# Reshaping a nanobody against a GntR family regulator

The target was a GntR family transcriptional regulator from a Bacillota bacterium, possibly just one domain of it: MDIVLSSKSPLPIYKQIEECIKSDILSRKLKGDEPLPSIRQLASSLKISVITIKNAYEELEKDGFIYSCPGKGFYVCFFTEAQLRLYKKAIVKQTIENQMSYLRPMGISEEEIKDVFKNVK

The starting binder was a 123-residue nanobody: QVQLVESGGGLAKPGGSLRLSCVATGTIISGNIMGWYRQAPGKDRELVAEIVSSKYTSYADSVKGRFTISRDDAKNAVYLQMSDLKSEDTAVYYCNIQLQRRKPSGQPGGDYWGQGTRVTVSS

Structure prediction before any mutation:
Amino acid sequence: MDIVLSSKSPLPIYKQIEECIKSDILSRKLKGDEPLPSIRQLASSLKISVITIKNAYEELEKDGFIYSCPGKGFYVCFFTEAQLRLYKKAIVKQTIENQMSYLRPMGISEEEIKDVFKNVK
Amino acid sequence: QVQLVESGGGLAKPGGSLRLSCVATGTIISGNIMGWYRQAPGKDRELVAEIVSSKYTSYADSVKGRFTISRDDAKNAVYLQMSDLKSEDTAVYYCNIQLQRRKPSGQPGGDYWGQGTRVTVSS
């Protein structure tokens, strides 16, 4: 697991860590029941505060991406392919709906948006 | 030993509202996929809504904009707020948990279901 932090990102550091780990889980680069580094180990490795890593891990646990096992540390949640598709579908839907809520007040029609989607890729 | 107990069903008029509750015992709902399914007379059980967290929800097309799924981890409960009810919403509603296998903690995986709560929407 390699976490790359950017000072150019508008995201807070804990959010960048959260997004890196989430992306690796959704892409299966991190596998179910795989151990994560301890909070202390990751904080030392990235040279950032323990609190920052703790906040990232807590958010990931709240969202169902990782779990803690008392006395053993943190682990990646196990997903079936069907469960993983649920997470991906929900992310796509929320992202699109957020963008639609932004675009509609600008007077951009749904037909114009549909035309753009036909040419994405 | 995992148990899901639904409540909040009953009789409603079209356009009305109901709030279903599901309380889990024998497991912690946090980090597991919870859902509401329904089965109308003579039909197959169908997915209504699913939730893992406030950020990750999914709804059947037939209920979008009318139903809201939510969870309260402190009460170990999941809810279905039903608004603008229609006669087509008449069914037995079932709570479900997709318990994730967690080898390091010894938690077995599996799907668990409640016994259901009846919702009747009558004109």
């Amino acid at each position: 697991m390699d976490i790359v932090l950017s000072s150019k990102s508008p995201l807070p550091i804990y959010k960048q860590i959260e997004e890196c780990i989430k992306s690796d889980i959704l892409s299966r680069k991190l596998k179910g029941d795989e151990p994560l580094p301890s909070i202390r180990q990751l904080a030392s490795s990235l040279k950032i505060s323990v609190i920052t890593i703790k906040n990232a891990y807590e958010e990931l646990e709240k969202d169902g991406f990782i779990y803690s096992c008392p006395g053993k540390g943190f682990y990646v949640c196990f997903f079936t392919e069907a469960q993983l598709r649920l997470y991906k579908k929900a992310i796509v839907k929320q992202t699109i709906e957020n963008q639609m809520s932004y675009l509609r007040p600008m007077g951009i029609s749904e037909e114009e948006i549909k035309d753009v989607f036909k040419n994405v890729k | 030993q995992v148990q899901l107990v639904e409540s909040g069903g009953g009789l409603a008029k079209p356009g009305g509202s109901l709030r279903l509750s599901c309380v889990a015992t024998g497991t912690i709902i946090s980090g597991n996929i919870m859902g509401w399914y329904r089965q109308a007379p003579g039909k197959d059980r169908e997915l209504v809504a699913e939730i893992v967290s406030s950020k990750y929800t999914s709804y059947a097309d037939s209920v979008k904009g009318r139903f809201t799924i939510s969870r309260d981890d402190a009460k170990n409960a999941v809810y279905l707020q039903m608004s603008d009810l229609k006669s087509e919403d008449t069914a037995v509603y079932y709570c479900n948990i997709q318990l994730q296998r967690r080898k390091p903690s010894g938690q077995p995986g599996g799907d668990y279901w409640g016994q259901g709560t009846r919702v009747t929407v009558s004109s």

Residues are numbered sequentially along each chain, without an antibody numbering scheme. Every structure and every effect on binding described here came from computation, and none was measured.

The site had two neighboring parts. On the helical side, the target offered Asp63 beside a stretch bearing Gln83, Leu86 and Tyr87, which the nanobody met mainly with CDR2. On the other side, CDR3 reached the target's strand residues Tyr67, Lys72 and Tyr75 and its loop residues Asp33 and Phe78. Each step was compared with the parent sequence, meaning the best design up to that point.

## Step 1: R102E

Arg102 in CDR3 lay against the target's Tyr67. With glutamate there, predicted affinity fell, and the substitution was dropped.

The variant could not be placed reliably on the target. Arginine's flat, positive tip suits an aromatic ring, and a shorter, negative side chain probably suited it less.

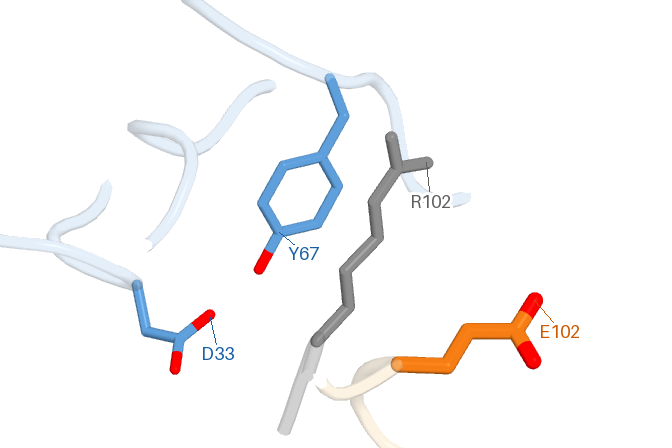
R102E laid onto the parent's pose near target Asp33 and Tyr67, with the old side chain gray, the new one orange and target residues blue. The close-ups each come from a single predicted structure, whose polar contacts are dashed; the text goes by what most predictions agree on, which may be fewer bonds.

## Step 2: V52I

Val52 in CDR2 touched the target's Tyr87. Lengthening it to isoleucine raised predicted affinity, and this variant became the parent sequence.

Ile52 kept Tyr87 and also reached the target's Asp63, Gln83 and Leu86. The extra carbon seems to have filled spare room, outweighing the loss of a hydrogen bond from the binder's Gln98 to Gln83.

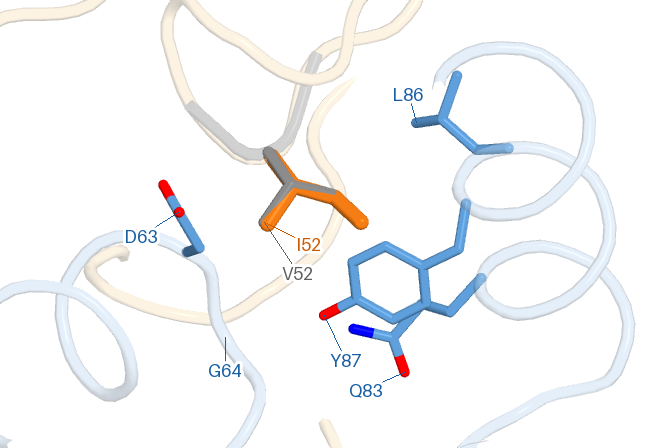
V52I among target Asp63, Gly64, Gln83, Leu86 and Tyr87.

## Step 3: R101K, K103R and P104I

In CDR3, Arg101 rested on the target's Phe78, and Lys103 touched and backbone-bonded to its Asp33. Pro104 sat against Asp33 and Tyr75, with a backbone hydrogen bond to Lys72. Predicted affinity rose, and all three substitutions were carried forward.

Lys101 only grazed Phe78, while Arg103 preserved the Asp33 contacts. Ile104 moved its backbone bond to Tyr67 and nestled against Tyr67, Cys69 and Tyr75. Covering that strand surface with a hydrophobic side chain may have helped, though this step could not apportion credit.

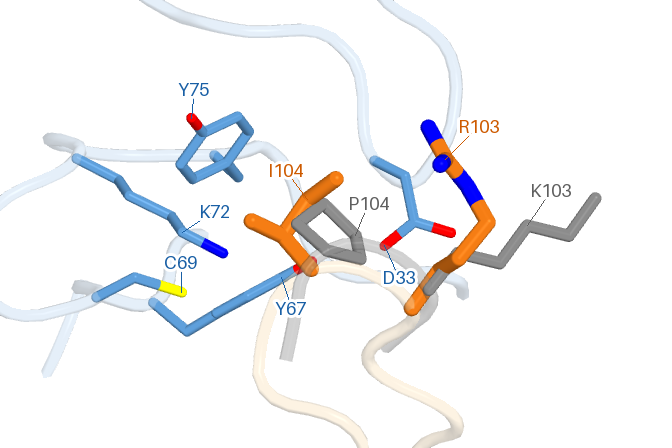
P104I and K103R beside target Asp33, Tyr67, Cys69, Lys72 and Tyr75.

## Step 4: S30F, G31S and I52S

Ser30 in CDR1 brushed the target's Lys62, and Gly31 skimmed Glu61, Lys62 and Gly64. Ile52 was lodged against Asp63, Leu86 and Tyr87. Together the substitutions caused a steep fall in predicted affinity and were discarded.

No dependable binding pose emerged. A small, polar serine plausibly left the space at 52 unfilled, but added bulk in CDR1 could also have interfered.

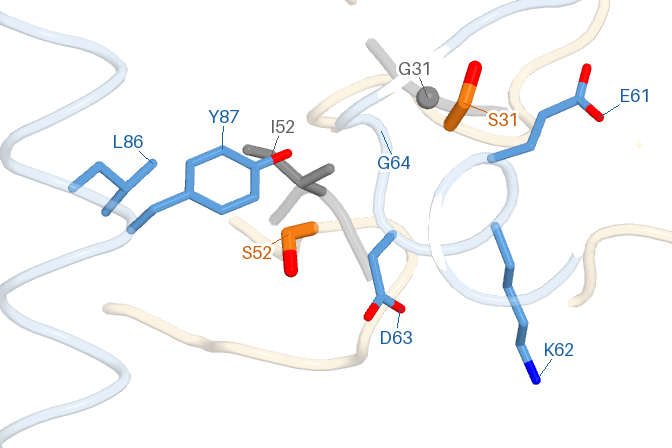
I52S and G31S with target Glu61, Lys62, Asp63, Gly64, Leu86 and Tyr87.

## Step 5: I33L

Ile33 in CDR1 contacted the target's Gln83 and Leu86. Its isomer leucine brought a rise in predicted affinity and joined the parent sequence.

Leu33 touched Ala82 and Gln83 instead. Nearby, the binder's Tyr56 picked up Leu86, Lys55 settled against Asp63, and Gln98 hydrogen-bonded to Thr80. Moving the side chain's branch point apparently let its neighbors fit better.

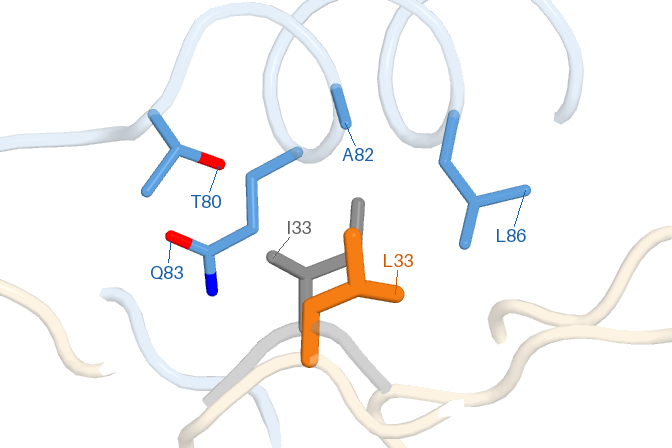
I33L near target Thr80, Ala82, Gln83 and Leu86.

## Step 6: K101R

Lys101 had only glancing contact with the target's Phe78. Restoring arginine left predicted affinity about level, so lysine stayed.

Arg101 lay more fully on Phe78, to no evident benefit. This suggests that the gain in step 3 came from position 103, position 104 or both.

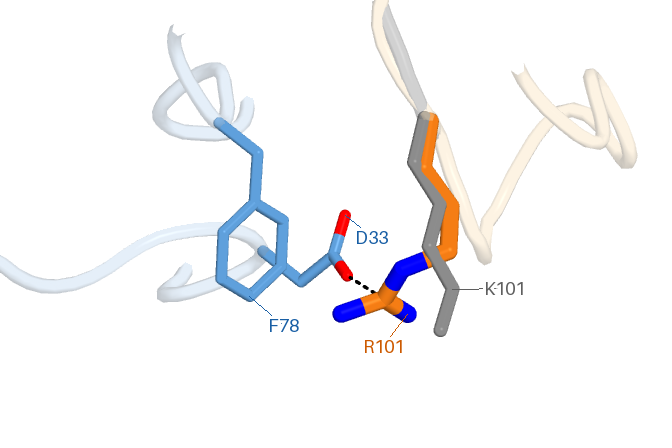
K101R with target Asp33 and Phe78.

## Step 7: T57L, Q98E and I104Y

Thr57 in CDR2 scarcely met the target's Leu86, Gln98 hydrogen-bonded to Thr80, and Ile104 covered Tyr67, Cys69 and Tyr75. Predicted affinity hardly moved, and the parent sequence was retained.

Leu57 remained marginal, and Glu98 kept the Thr80 bond. Tyr104 gave up Cys69 but added Asp33 and a backbone bond to Lys72. Elsewhere, the binder's Arg71 bonded to the backbone of the target's Lys62, while Gly31 lost a backbone bond to Gln83. Gains and losses may have cancelled.

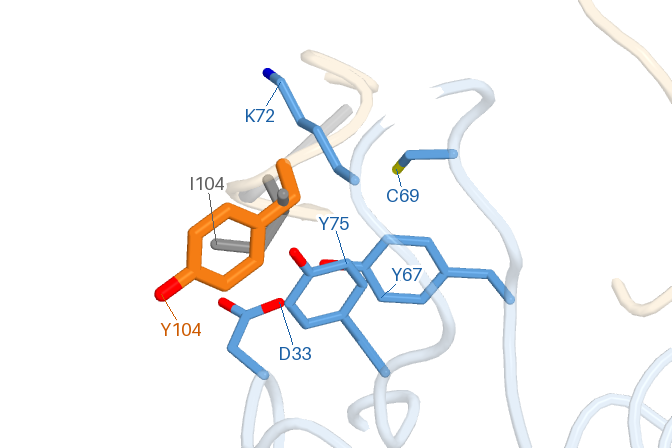
I104Y, from the triple variant, with target Asp33, Tyr67, Cys69, Lys72 and Tyr75.

## Step 8: I104Y

Here the isoleucine on the target's Tyr67, Cys69 and Tyr75 became tyrosine with no other change. Predicted affinity again held steady, and Ile104 remained.

Tyr104 made the same contacts as in step 7. The binder's Gln100 shifted from the target's Gly64 and Cys77 toward Phe78, Phe79 and Thr80, and Gly31 again lost its bond. The strand surface seemed to accept either large side chain.

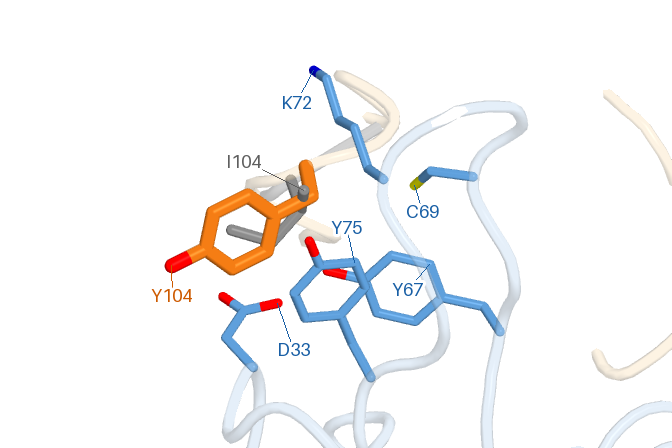
I104Y alone, with target Asp33, Tyr67, Cys69, Lys72 and Tyr75.

## Step 9: L33H, E50N and L99F

Leu33 sat against the target's Ala82 and Gln83, Glu50 leaned on Leu86, and Leu99 lightly touched Thr80. This combination lowered predicted affinity and was set aside.

The nanobody shifted position. His33 bonded to the backbones of the target's Gly64 and Phe78, Asn50 bonded to Tyr87, and Phe99 found no lasting partner. Meanwhile, Ile52 lost Asp63 and Gln83. The new hydrogen bonds apparently did not repay the disturbed packing.

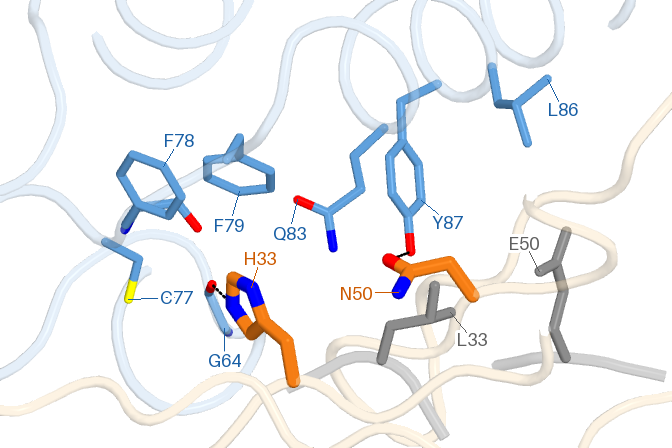
L33H and E50N with target Gly64, Cys77, Phe78, Phe79, Gln83, Leu86 and Tyr87.

## Step 10: S58P, L99Y and I104V

Ser58 in CDR2 hydrogen-bonded to the target's Lys89, Leu99 grazed Thr80, and Ile104 lay across the strand surface. Predicted affinity fell sharply, so none of these was kept.

The pose moved again, and Leu33 lost Ala82 and Gln83. Pro58, lacking serine's hydroxyl, touched Leu86 and Tyr87 instead of bonding to Lys89. Tyr99 made no consistent contact, and Val104 reached only Tyr67. Any of the three could have contributed.

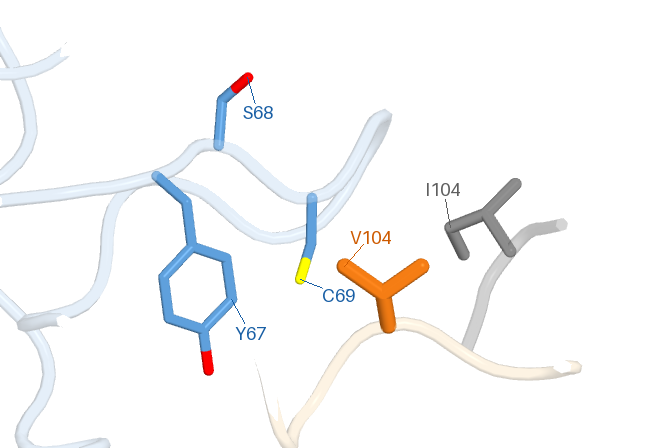
I104V near target Tyr67, Ser68 and Cys69, with the parent superimposed on the variant's pose.

## Step 11: S54E

Ser54 in CDR2 had no regular contact with the target. Glutamate left predicted affinity essentially unchanged and was not adopted.

Glu54 found no partner either, so its charge probably just faced solvent.

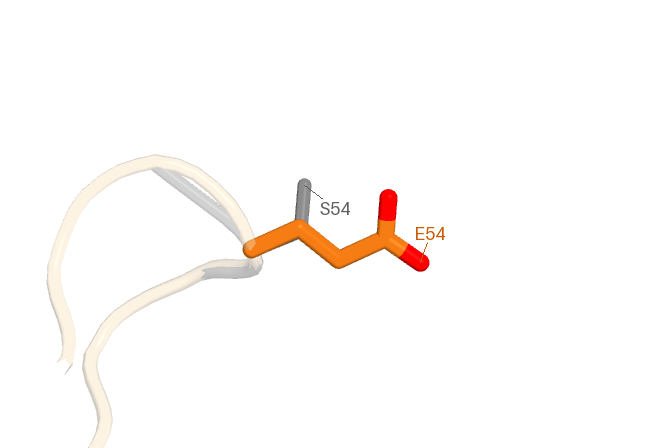
S54E, with no target residue near enough to be drawn.

## Step 12: S105T

Ser105 in CDR3 rested against the target's Tyr67. Predicted affinity was much the same with threonine, and serine stayed.

Thr105 also reached Cys69, and the binder's framework Lys64 no longer sat close to the target's like-charged Lys89. Both changes looked favorable, so the contacts did not explain the flat result.

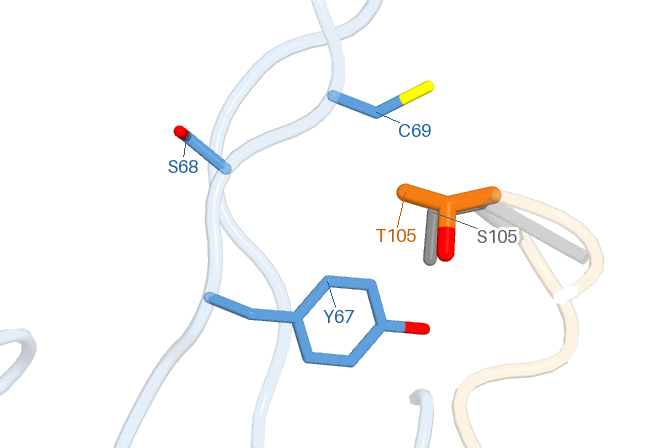
S105T beside target Tyr67, Ser68 and Cys69.

## Step 13: K101M

Lys101, at the edge of the target's Phe78, became an uncharged methionine. There was no appreciable change in predicted affinity, and the parent sequence stood.

Met101 was just as peripheral, although the binder's Glu50 gained a salt bridge to the target's Arg85 and Arg103 touched Phe78. With lysine, arginine and methionine all comparable, charge at 101 seemed dispensable.

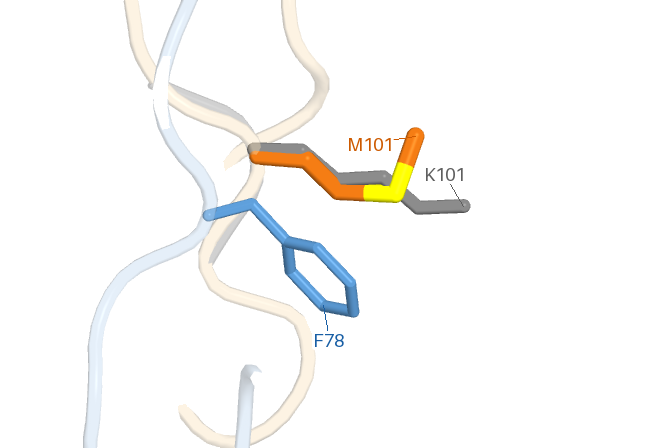
K101M next to target Phe78.

## Step 14: S30D, S53K and Y56W

Ser30 skimmed the target's Glu61 and Lys62, while Ser53 touched Lys62 and hydrogen-bonded to Asp63. Tyr56 bonded to Lys22 and fitted among Asp63, Phe65, Leu86, Tyr87 and Ala90. A large fall in predicted affinity ruled the variant out.

Asp30 made no stable contact, and Lys53 traded the Asp63 bond for one to the backbone of Lys62. Trp56, without tyrosine's hydroxyl, lost Lys22 and retained only Tyr87 and Ala90. Ile52 also lost Asp63. Loosening CDR2's hold was the likely cause, though no substitution was tested alone.

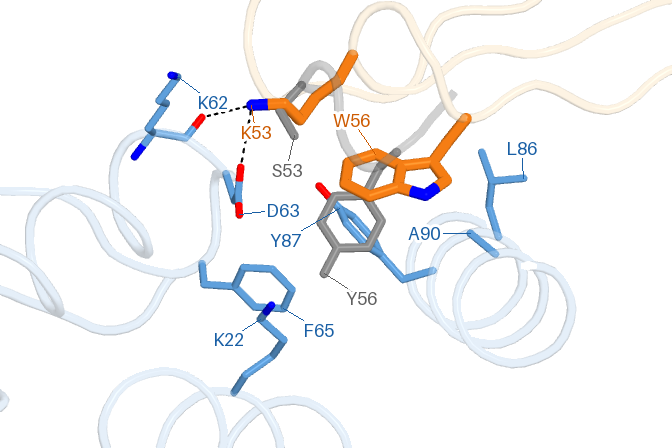
Y56W and S53K with target Lys22, Lys62, Asp63, Phe65, Leu86, Tyr87 and Ala90.

## Step 15: G31K

Gly31 hydrogen-bonded through its backbone to the target's Gln83. Lysine there reduced predicted affinity, and glycine was kept.

Lys31 touched Gly64 and formed a salt bridge with Glu61, but the Gln83 bond disappeared and Ile52 lost Asp63. Steps 7 and 8 had shed that bond without net cost, so crowding by the new side chain may be the better explanation.

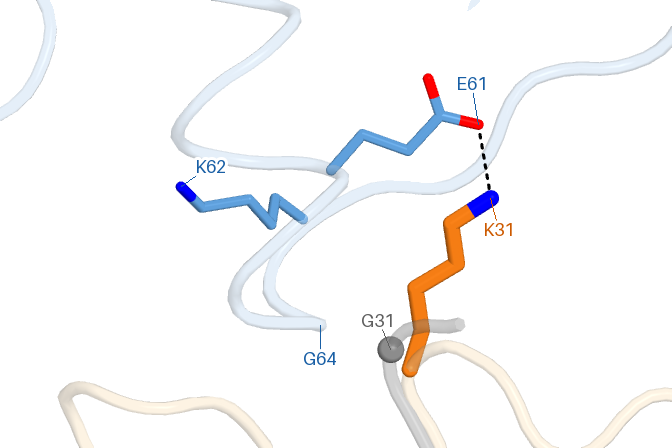
G31K near target Glu61, Lys62 and Gly64.

## Step 16: G31N, E50L and S53T

In the parent sequence, Gly31 bonded to the target's Gln83, Glu50 touched Leu86, and Ser53 sat against Lys62 and bonded to Asp63. Predicted affinity dropped a long way, and the substitutions were rejected.

The variant had no trustworthy pose to inspect. Extra bulk at 31 or 53 might have crowded the target's Glu61 to Gly64 stretch, but a role for Leu50 could not be excluded.

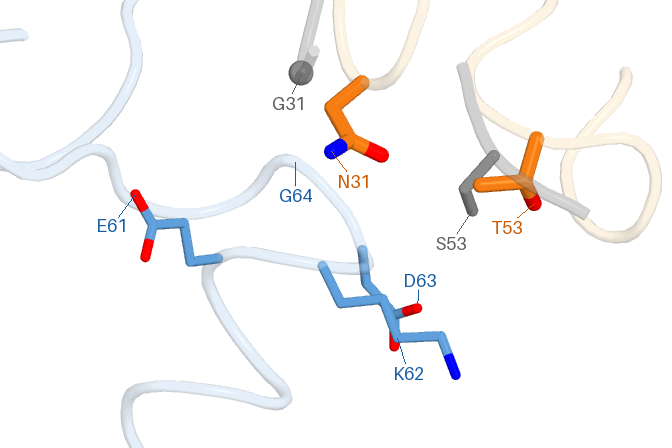
G31N and S53T with target Glu61, Lys62, Asp63 and Gly64.

## The resulting design

The best design was the one from step 5, carrying I33L, V52I, R101K, K103R and P104I: QVQLVESGGGLAKPGGSLRLSCVATGTIISGNLMGWYRQAPGKDRELVAEIISSKYTSYADSVKGRFTISRDDAKNAVYLQMSDLKSEDTAVYYCNIQLQKRRISGQPGGDYWGQGTRVTVSS

Its predicted affinity was far above the starting nanobody's, and its interface was modelled with confidence.

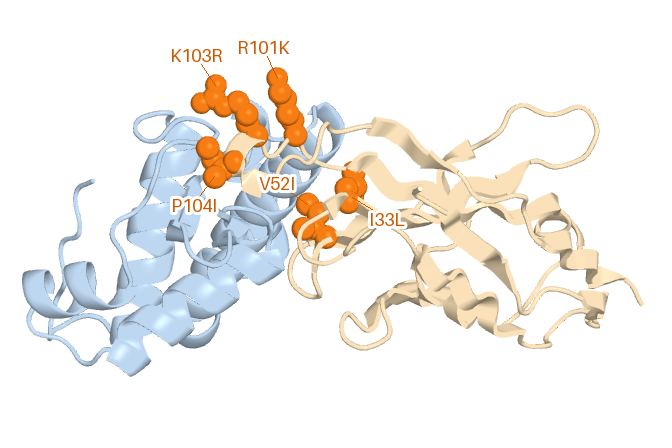
The final complex, with the target pale blue, the binder pale orange and side chains that differ from the start shown as orange spheres.

## What this target wants from a binder

On the helical side, the predictions favored well-fitted aliphatic side chains: Ile52 against the target's Asp63, Gln83, Leu86 and Tyr87, and Leu33 against Ala82 and Gln83. Around them, the binder's small Ser53 bonded to Asp63, Ser58 bonded to Lys89, and Tyr56 combined broad ring packing with a bond to Lys22. Lys55, never varied, formed salt bridges with the target's Glu18, Glu59 and Asp63.

On the strand side, they favored a large side chain at binder position 104, isoleucine or tyrosine, over the target's Tyr67 and Tyr75. Arg102 lay on Tyr67, and Arg103 paired with Asp33. Binder positions 54, 101 and 105 tolerated the substitutions tried.

The predictions argued against glutamate at 102 and against replacing Gly31, since every variant with a side chain there did worse. Enlarging Ser53, shrinking Ile52, replacing Glu50 or Tyr56 and placing an aromatic at 99 also looked risky, though each was tried only in combination. A new salt bridge or hydrogen bond did not raise predicted affinity when the packing around Ile52 suffered.